# Fitting a nanobody to the helical face of CopZ

A surface that mixes charged and greasy side chains poses an awkward problem: a binder has to cover the nonpolar parts without stranding the charges away from water. The site here, on the copper chaperone CopZ from Streptomycetaceae, was such a surface. Its largely helical face offered two glutamates, a lysine and a histidine among valines and alanines.

The target sequence: MPATTYAVSGMSCGHCKATLTKVIGALDGVSGVEVDLDTGRVTVTGAAEPDDAAIAEVVDEAGYELTGRV

The starting binder, a 123-residue nanobody: QVQLQESGGGLVQAGGSLRLSCAASGQTSGVKVMGWFRQAPGKEREFVALIVLRRGRTYYADSVQGRFTISRDNAETTVYLQMNSLKPEDTAVYYCAAAANVARLLAQEYSYWGQGTQVTVSS

Predicted complex (target, then binder):
């Protein structure tokens, strides 16, 4: 399964992981979400090419900022 | 400046259904997210469901996924929680909540709260 890692700013606490996992994981084509709070990175596993705009949208709605691919 | 009023709670048999409503009034134009939380006796208030009002995107606690549906009436700034296949474990006071800015899973992120409506599911 393809995996893409994004840099996400604003992740300051442990409950951020649960929120990001929920909102990104609910997107079509996403089968896995791994959040690394120490590095501020989120790895999304799913269908061949992730929809960067959809990921940025749900991250923004949750109060964080997707700053790009790593 | 935003008032939330829940309705629709009551007593129901296991396997039954209830529909909760939450009407928002006041200065509602700034409300971006509405959701439902619940609190059983002796437990912490827990997330149930939320809806992001602009796009209608919904999220559910794992414990209710597939059984509960959150929806809205855009004309009235009212959200609903359709609760199907109810279990005794769903017994709790259900609270409507609203926030101006973010789709978050924690009660402390929400600025406006209703008074709560009791849901009791008998076995």
């Amino acid at each position: 399964m393809p995996a893409t890692t994004y840099a996400v700013s604003g992740m300051s606490c442990g409950h951020c992981k649960a929120t990001l996992t929920k909102v990104i994981g609910a997107l079509d084509g996403v089968s896995g979400v791994e959040v690394d709070l120490d590095t501020g990175r989120v790895t999304v596993t799913g269908a061949a090419e992730p929809d960067d705009a959809a990921i940025a949208e749900v991250v923004d709605e949750a109060g964080y900022e997707l700053t790009g691919r790593v | 400046q935003v008032q939330l009023q829940e309705s629709g709670g009551g007593l129901v048999q296991a396997g039954g259904s209830l529909r909760l409503s939450c009407a928002a009034s006041g200065q509602t134009s700034g409300v971006k997210v509405m959701g439902w939380f619940r609190q059983a006796p002796g437990k912490e208030r827990e997330f149930v469901a939320l809806i992001v009002l602009r796009r209608g995107r919904t999220y559910y606690a794992d414990s209710v996924q597939g059984r509960f549906t959150i929806s809205r009436d855009n004309a009235e700034t009212t959200v609903y929680l359709q609760m199907n296949s109810l279990k005794p474990e769903d017994t709790a006071v259900y609270y409507c909540a609203a926030a101006a800015n973010v789709a978050r899973l924690l009660a402390q992120e929400y600025s406006y709260w209703g008074q709560g409506t009791q849901v009791t599911v008998s076995s």

Residues are numbered sequentially along each chain, not by an antibody scheme. All structures and changes in binding described here were computed, and none was measured.

In the starting model, the binder's CDR2 faced the target's acidic pair, with R55 and R57 each forming salt bridges to E57 and E61. Binder Y59 lay across target K22, V23 and A26, while CDR3 stretched from target E61, A62 and G63 over to H15 and T19. Each round mutated the running best and was compared with it. All mutations were in the binder.

## Round 1: V102K

V102K left predicted binding essentially unchanged. The CDR3 valine had rested against target A62 and G63, and the lysine kept both contacts while also reaching E61. It formed no salt bridge there, so it may have served mainly as a hydrocarbon chain. The starting design remained the running best.

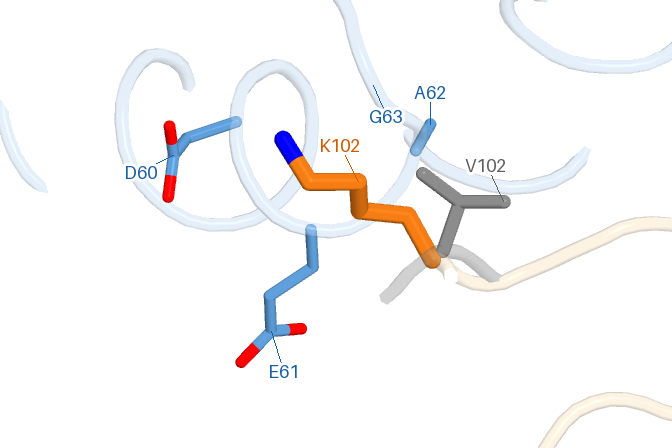
V102K near target D60, E61, A62 and G63, with the old side chain in gray, the new one in orange and target residues in blue. Here and below, any dashes link polar atoms that lie close in one sampled model; the description keeps to bonds found in a majority of the models.

## Round 2: V52I, Y59W, R104F, L105F

Together, V52I, Y59W, R104F and L105F made a poorer predicted binder and were dropped. In CDR2, V52 had touched target E61 and Y59 had covered the patch around V23. In CDR3, R104 had hydrogen-bonded to the backbone of target A62, and L105 had leaned on T19 and K22. The added bulk may have crowded this face, but the variant could not be placed reliably, and no single mutation can be blamed.

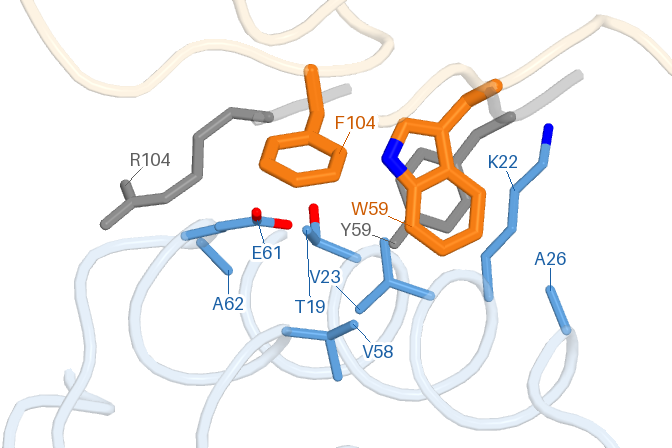
Y59W and R104F with target T19, K22, V23, A26, E61 and A62.

## Round 3: R55L, L105D

Predicted binding was reduced by R55L with L105D, and neither was kept. The pair removed an arginine that bridged to target E57 and E61, and put a carboxylate where leucine had met T19 and K22. Either could have been costly, and the modelled complex was too uncertain to show new contacts.

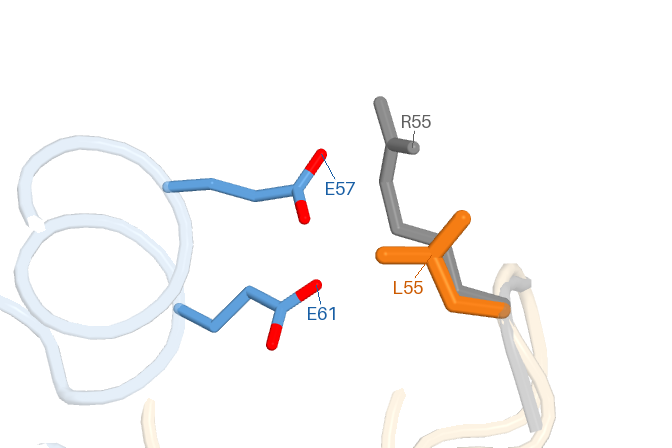
R55L beside target E57 and E61, with the variant overlaid on the earlier pose.

## Round 4: V52Q, R57Y, L106I, Q108I

The combination of V52Q, R57Y, L106I and Q108I was a poorer predicted binder and was set aside. Binder R57 had paired with both target glutamates and lain against V58, and tyrosine could not replace its charge. The other mutations altered V52 beside target E61, and L106 and Q108 near H15. With no trustworthy binding mode, the lost charge was only one suspect.

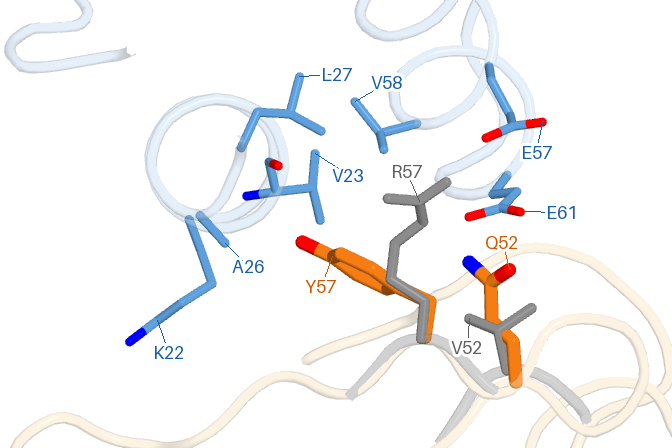
R57Y and V52Q overlaid on the earlier pose, near target V23, E57, V58 and E61.

## Round 5: R55L

With R55L alone, predicted binding held steady. Leucine still lay against target E57 but gave up both salt bridges, perhaps cheaply because binder R57 served the same glutamates. This pointed to L105D as the likelier problem in round 3, possibly because a charge was ill suited to a spot that leucine had filled. The running best kept R55.

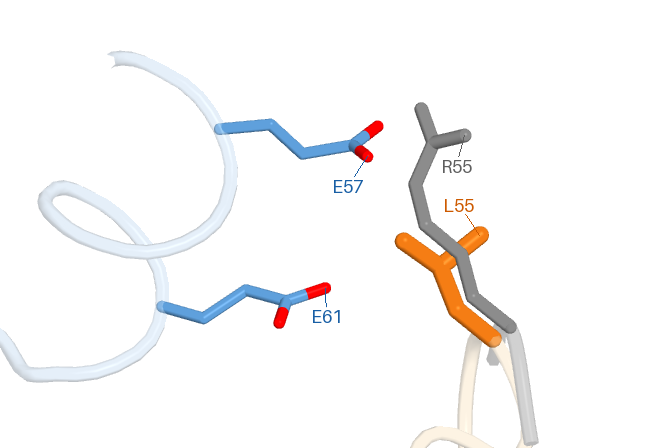
R55L next to target E57 and E61.

## Round 6: R55Y, Y59F

R55Y plus Y59F reduced predicted binding, so both were discarded. One replaced the arginine over target E57 with a ring, and the other took the hydroxyl off the tyrosine covering K22, V23 and A26. Since position 55 had tolerated losing its charge, ring bulk or the missing hydroxyl seemed more plausible causes, though no dependable model emerged.

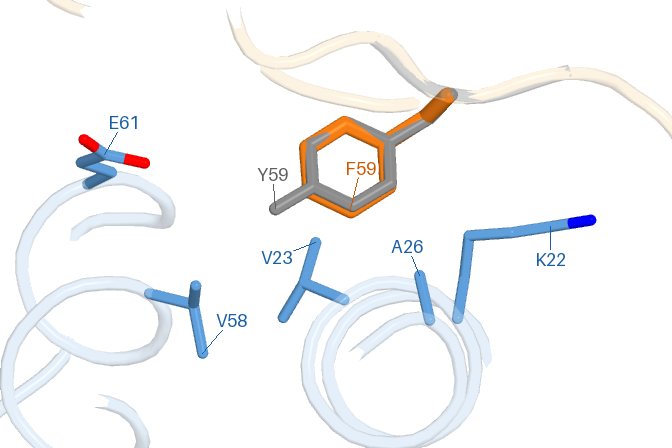
Y59F overlaid on the earlier pose, facing target K22, V23 and A26.

## Round 7: R55Y, R57F

A poorer predicted binder also came from R55Y with R57F, and it went no further. Its position on the target was unresolved. Both arginines that had paired with target E57 and E61 were now aromatic, which presumably left those carboxylates without their charged partners.

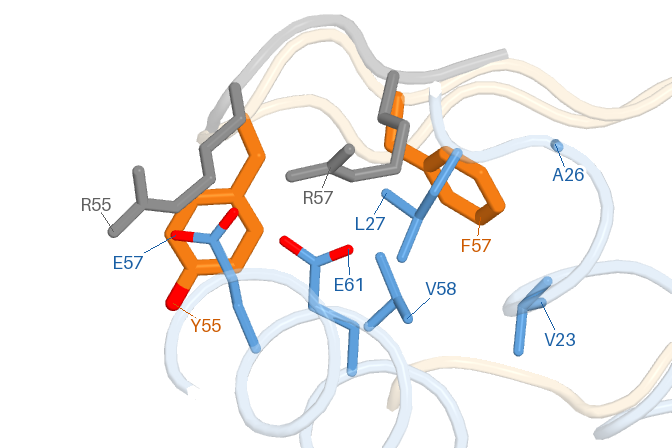
R57F and R55Y overlaid on the earlier pose, with target V23, E57, V58 and E61.

## Round 8: L106G

L106G improved predicted binding and became the running best. The CDR3 leucine had pressed against target H15, which glycine only grazed, and binder V52 also lost its hold on E61. In exchange, binder R104 gained a hydrogen bond to the backbone of target G63, and the backbone of L105 gained one to T19. Removing the side chain probably let this version of the loop settle more closely.

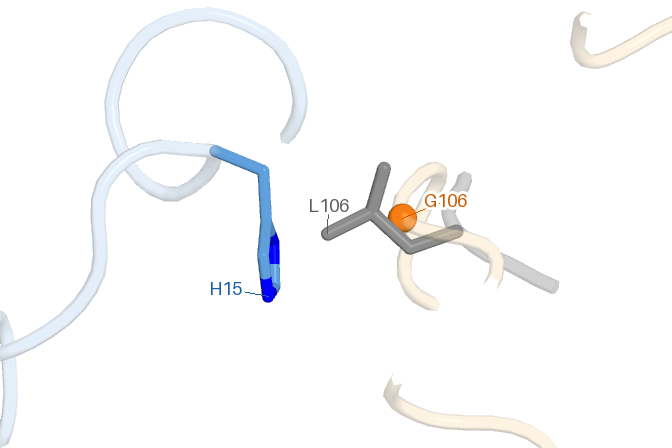
L106G beside target H15.

## Round 9: R57K

Predicted binding was sharply reduced by R57K, and arginine stayed. The variant had no credible placement, even though lysine preserved the charge. Arginine's longer reach and flat guanidinium group, with several hydrogen-bond donors, likely let it engage target E57 and E61 together while lying against V58. Lysine's single amino group would struggle to do all that.

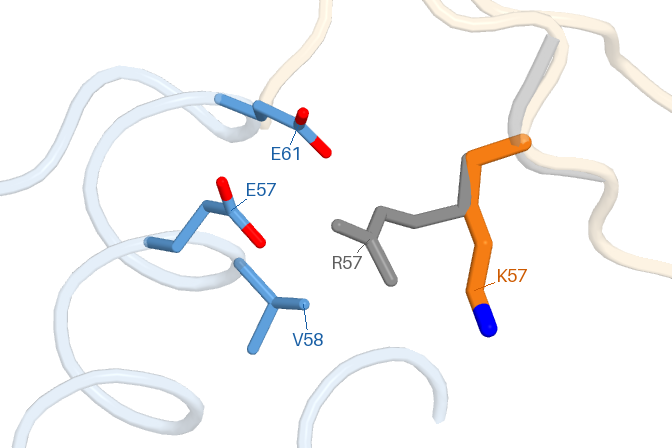
R57K overlaid on the earlier pose, near target E57, V58 and E61.

## Round 10: R57Y, Y59F, V102L, L105V

R57Y, Y59F, V102L and L105V gave a much poorer predicted binder, which was dropped. The set altered the contacts with target V23 and A62, and shortened a leucine that by now touched A18, T19 and K22. No reliable complex was obtained. Given round 9, losing R57 could have been enough, but the other mutations could not be cleared.

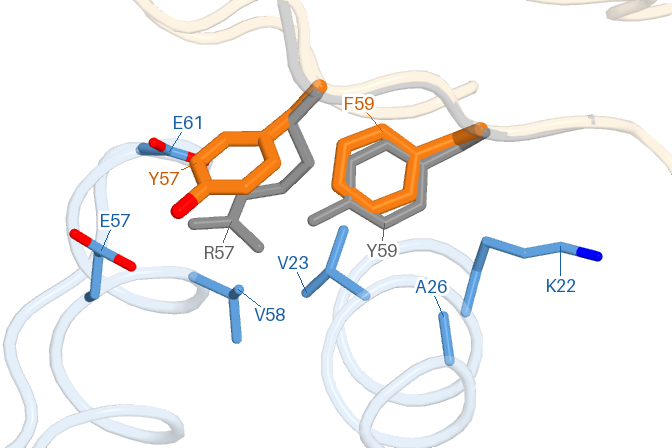
R57Y and Y59F overlaid on the earlier pose, with target K22, V23, A26, E57 and E61.

## Round 11: R55Q, Y59W, N101R, L105V

With R55Q, Y59W, N101R and L105V, predicted binding was greatly reduced, and none carried forward. Binder N101 had only brushed target E61, and offering an arginine there did not save the variant. A larger ring over target V23 or a shorter side chain against T19 and K22 may have spoiled the fit, but the structure was too uncertain to tell.

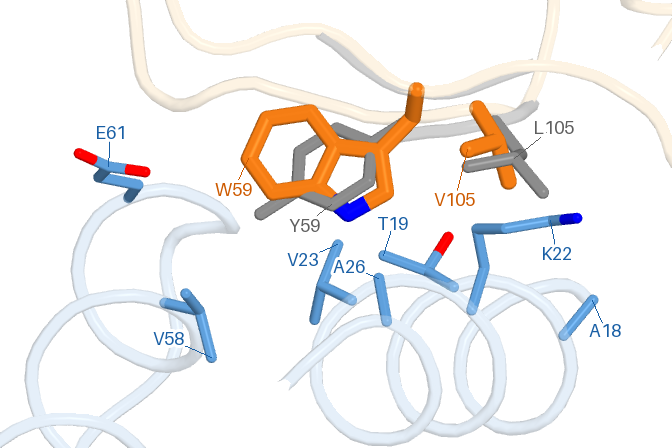
Y59W and L105V overlaid on the earlier pose, with target A18, T19, K22, V23 and A26.

## Round 12: S111A

S111A made no appreciable difference to predicted binding. Neither serine nor alanine at this CDR3 position kept in contact with the target, so the hydroxyl apparently mattered little. The running best retained serine.

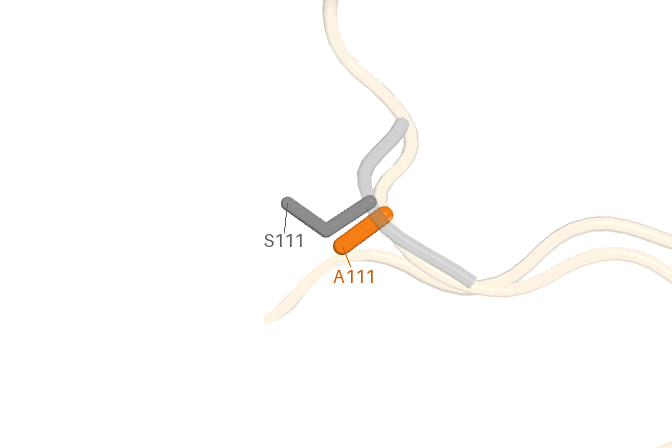
S111A, with no target residue close enough to be drawn.

## Round 13: V33T

Predicted binding was likewise unchanged by V33T, which was not adopted in this round. Threonine is a polar residue of nearly valine's shape, and at this CDR1 position neither made lasting contact with the target.

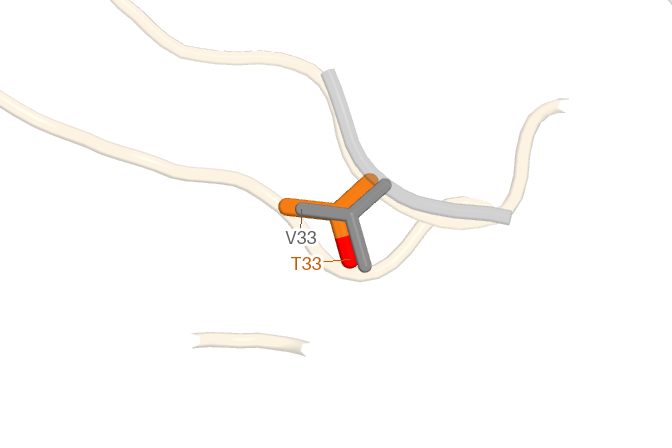
V33T, with no target residue within drawing range.

## Round 14: V33T, R104S

V33T with R104S produced a better predicted binder, and both entered the running best. T33 again stayed clear of the target, and its neutral result alone suggested that R104S was responsible. The arginine had touched target T19, A62 and Y64, hydrogen-bonding to Y64 and to the backbone of A62 and G63. Serine traded all that for a hydrogen bond to H15. The contacts alone did not explain the gain, though a long, charged side chain may have been costly to confine there.

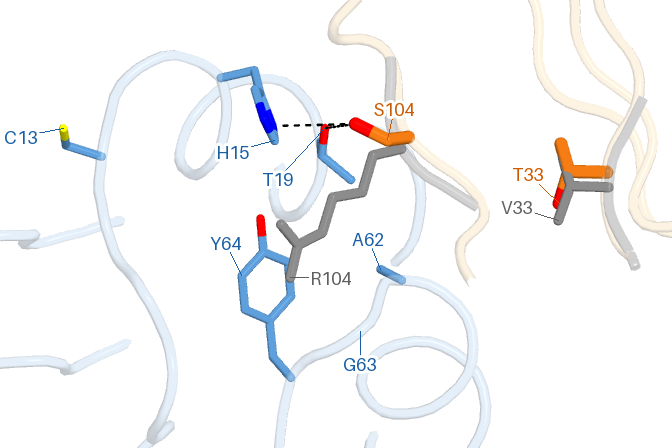
R104S and V33T, with target H15, T19, A62, G63 and Y64.

## Round 15: V52T, S104R, G106L, Q108R

Combining V52T, S104R, G106L and Q108R yielded a far poorer predicted binder, which was discarded. Besides adding a hydroxyl near target E61, the set enlarged three CDR3 residues around H15: S104 had hydrogen-bonded to it, G106 had skimmed it and Q108 had rested on it. Crowding or excess positive charge was plausible, but there was no convincing model to check.

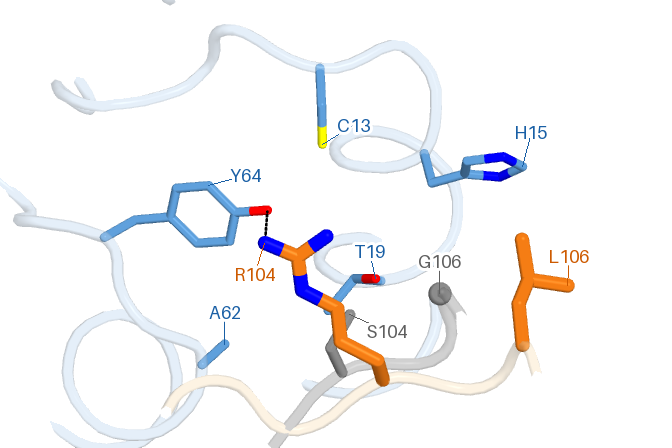
S104R and G106L near target C13, H15, T19, A62 and Y64.

## Round 16: V52T, V102I, G106L, Y110D

V52T, V102I, G106L and Y110D greatly improved predicted binding, and all four joined the running best. Where valine had scarcely reached target E61, T52 now lay against it and formed a hydrogen bond. I102 let go of G63, kept A62, extended to V23 and E61, and made a backbone-to-backbone hydrogen bond with E61. L106 only brushed T19 and K22, no longer pressing on H15 as it had at the start. Position 110 made no persistent contact before or after.

The interface shifted elsewhere too. Binder N101 settled against target A62 and G63, and A103 against T19. Binder D62 lost its salt bridge to K22, A103 its backbone bond to E61, and S104 its bond to H15.

No mutation could be credited alone. Because V52T and G106L were shared with round 15, the difference lay in avoiding the two arginines, adding I102 and D110, or both.

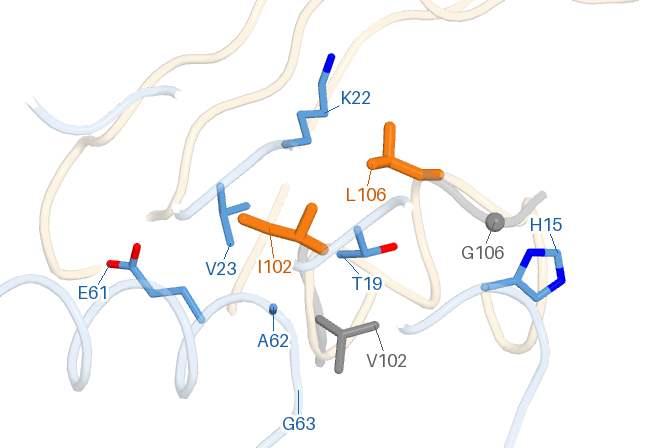
V102I and G106L with target H15, T19, K22, V23, E61, A62 and G63.

## Round 17: R55V, A103T

R55V with A103T left predicted binding about where it was, and the pair was not kept. V55 touched target E57 and E61 without salt bridges, while neighbouring binder R54 picked one up with E57. T103 preserved alanine's contacts and added hydrogen bonds to target T19, Y64 and the A62 backbone, but binder I102 lost touch with A62. Gains and losses may have cancelled, or the new bonds may only have replaced bonds to water.

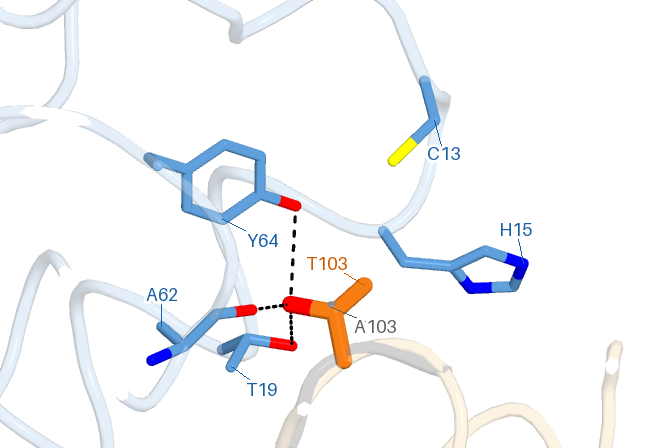
A103T among target C13, H15, T19, A62 and Y64.

## What this target wants

The best design overall came from round 16. It was a far better predicted binder than the start, with a confidently modelled interface, and carried V33T, V52T, V102I, R104S and Y110D, with position 106 back to leucine.

Its sequence: QVQLQESGGGLVQAGGSLRLSCAASGQTSGVKTMGWFRQAPGKEREFVALITLRRGRTYYADSVQGRFTISRDNAETTVYLQMNSLKPEDTAVYYCAAAANIASLLAQEDSYWGQGTQVTVSS

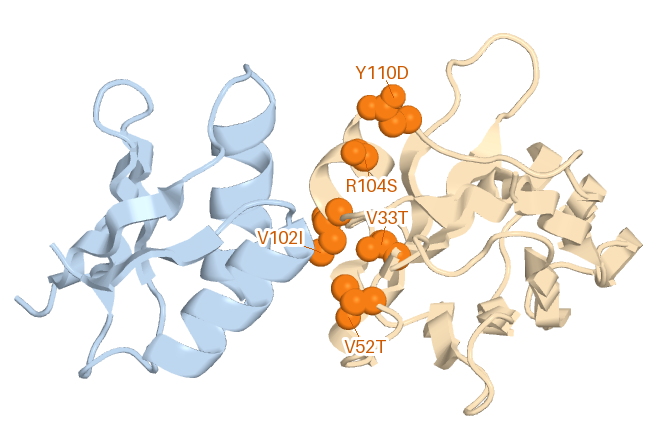
The whole final complex, with the target in pale blue, the binder in pale orange and side chains that differ from the start as orange spheres.

At the target's E57 and E61, the predictions favored arginine at binder position 57, where even lysine fell well short. The best design added a small hydrogen-bonding threonine at 52, while position 55 could do without its charge. Over target K22, V23 and A26, tyrosine at 59 was the safe choice, with framework F47 also resting on K22. Every variant replacing Y59 fared worse, although it was never mutated alone.

In CDR3, the predictions favored a close fit of modest, uncharged side chains: N101 against target A62 and G63, a branched hydrophobe at 102 reaching V23, and a small residue at 103 against T19 and Y64. The backbones of 102 and 103 hydrogen-bonded to those of target E61 and A62, and A107 met H15. Serine was preferred to arginine at 104, whereas the choice at 106 seemed to depend on the rest of the loop.

The predictions argued against replacing R57 and, less firmly, against aromatics at 55, an acid at 105 and extra arginines around target H15. They also gave little reason to chase contacts for their own sake, since added hydrogen bonds did not always improve predicted binding.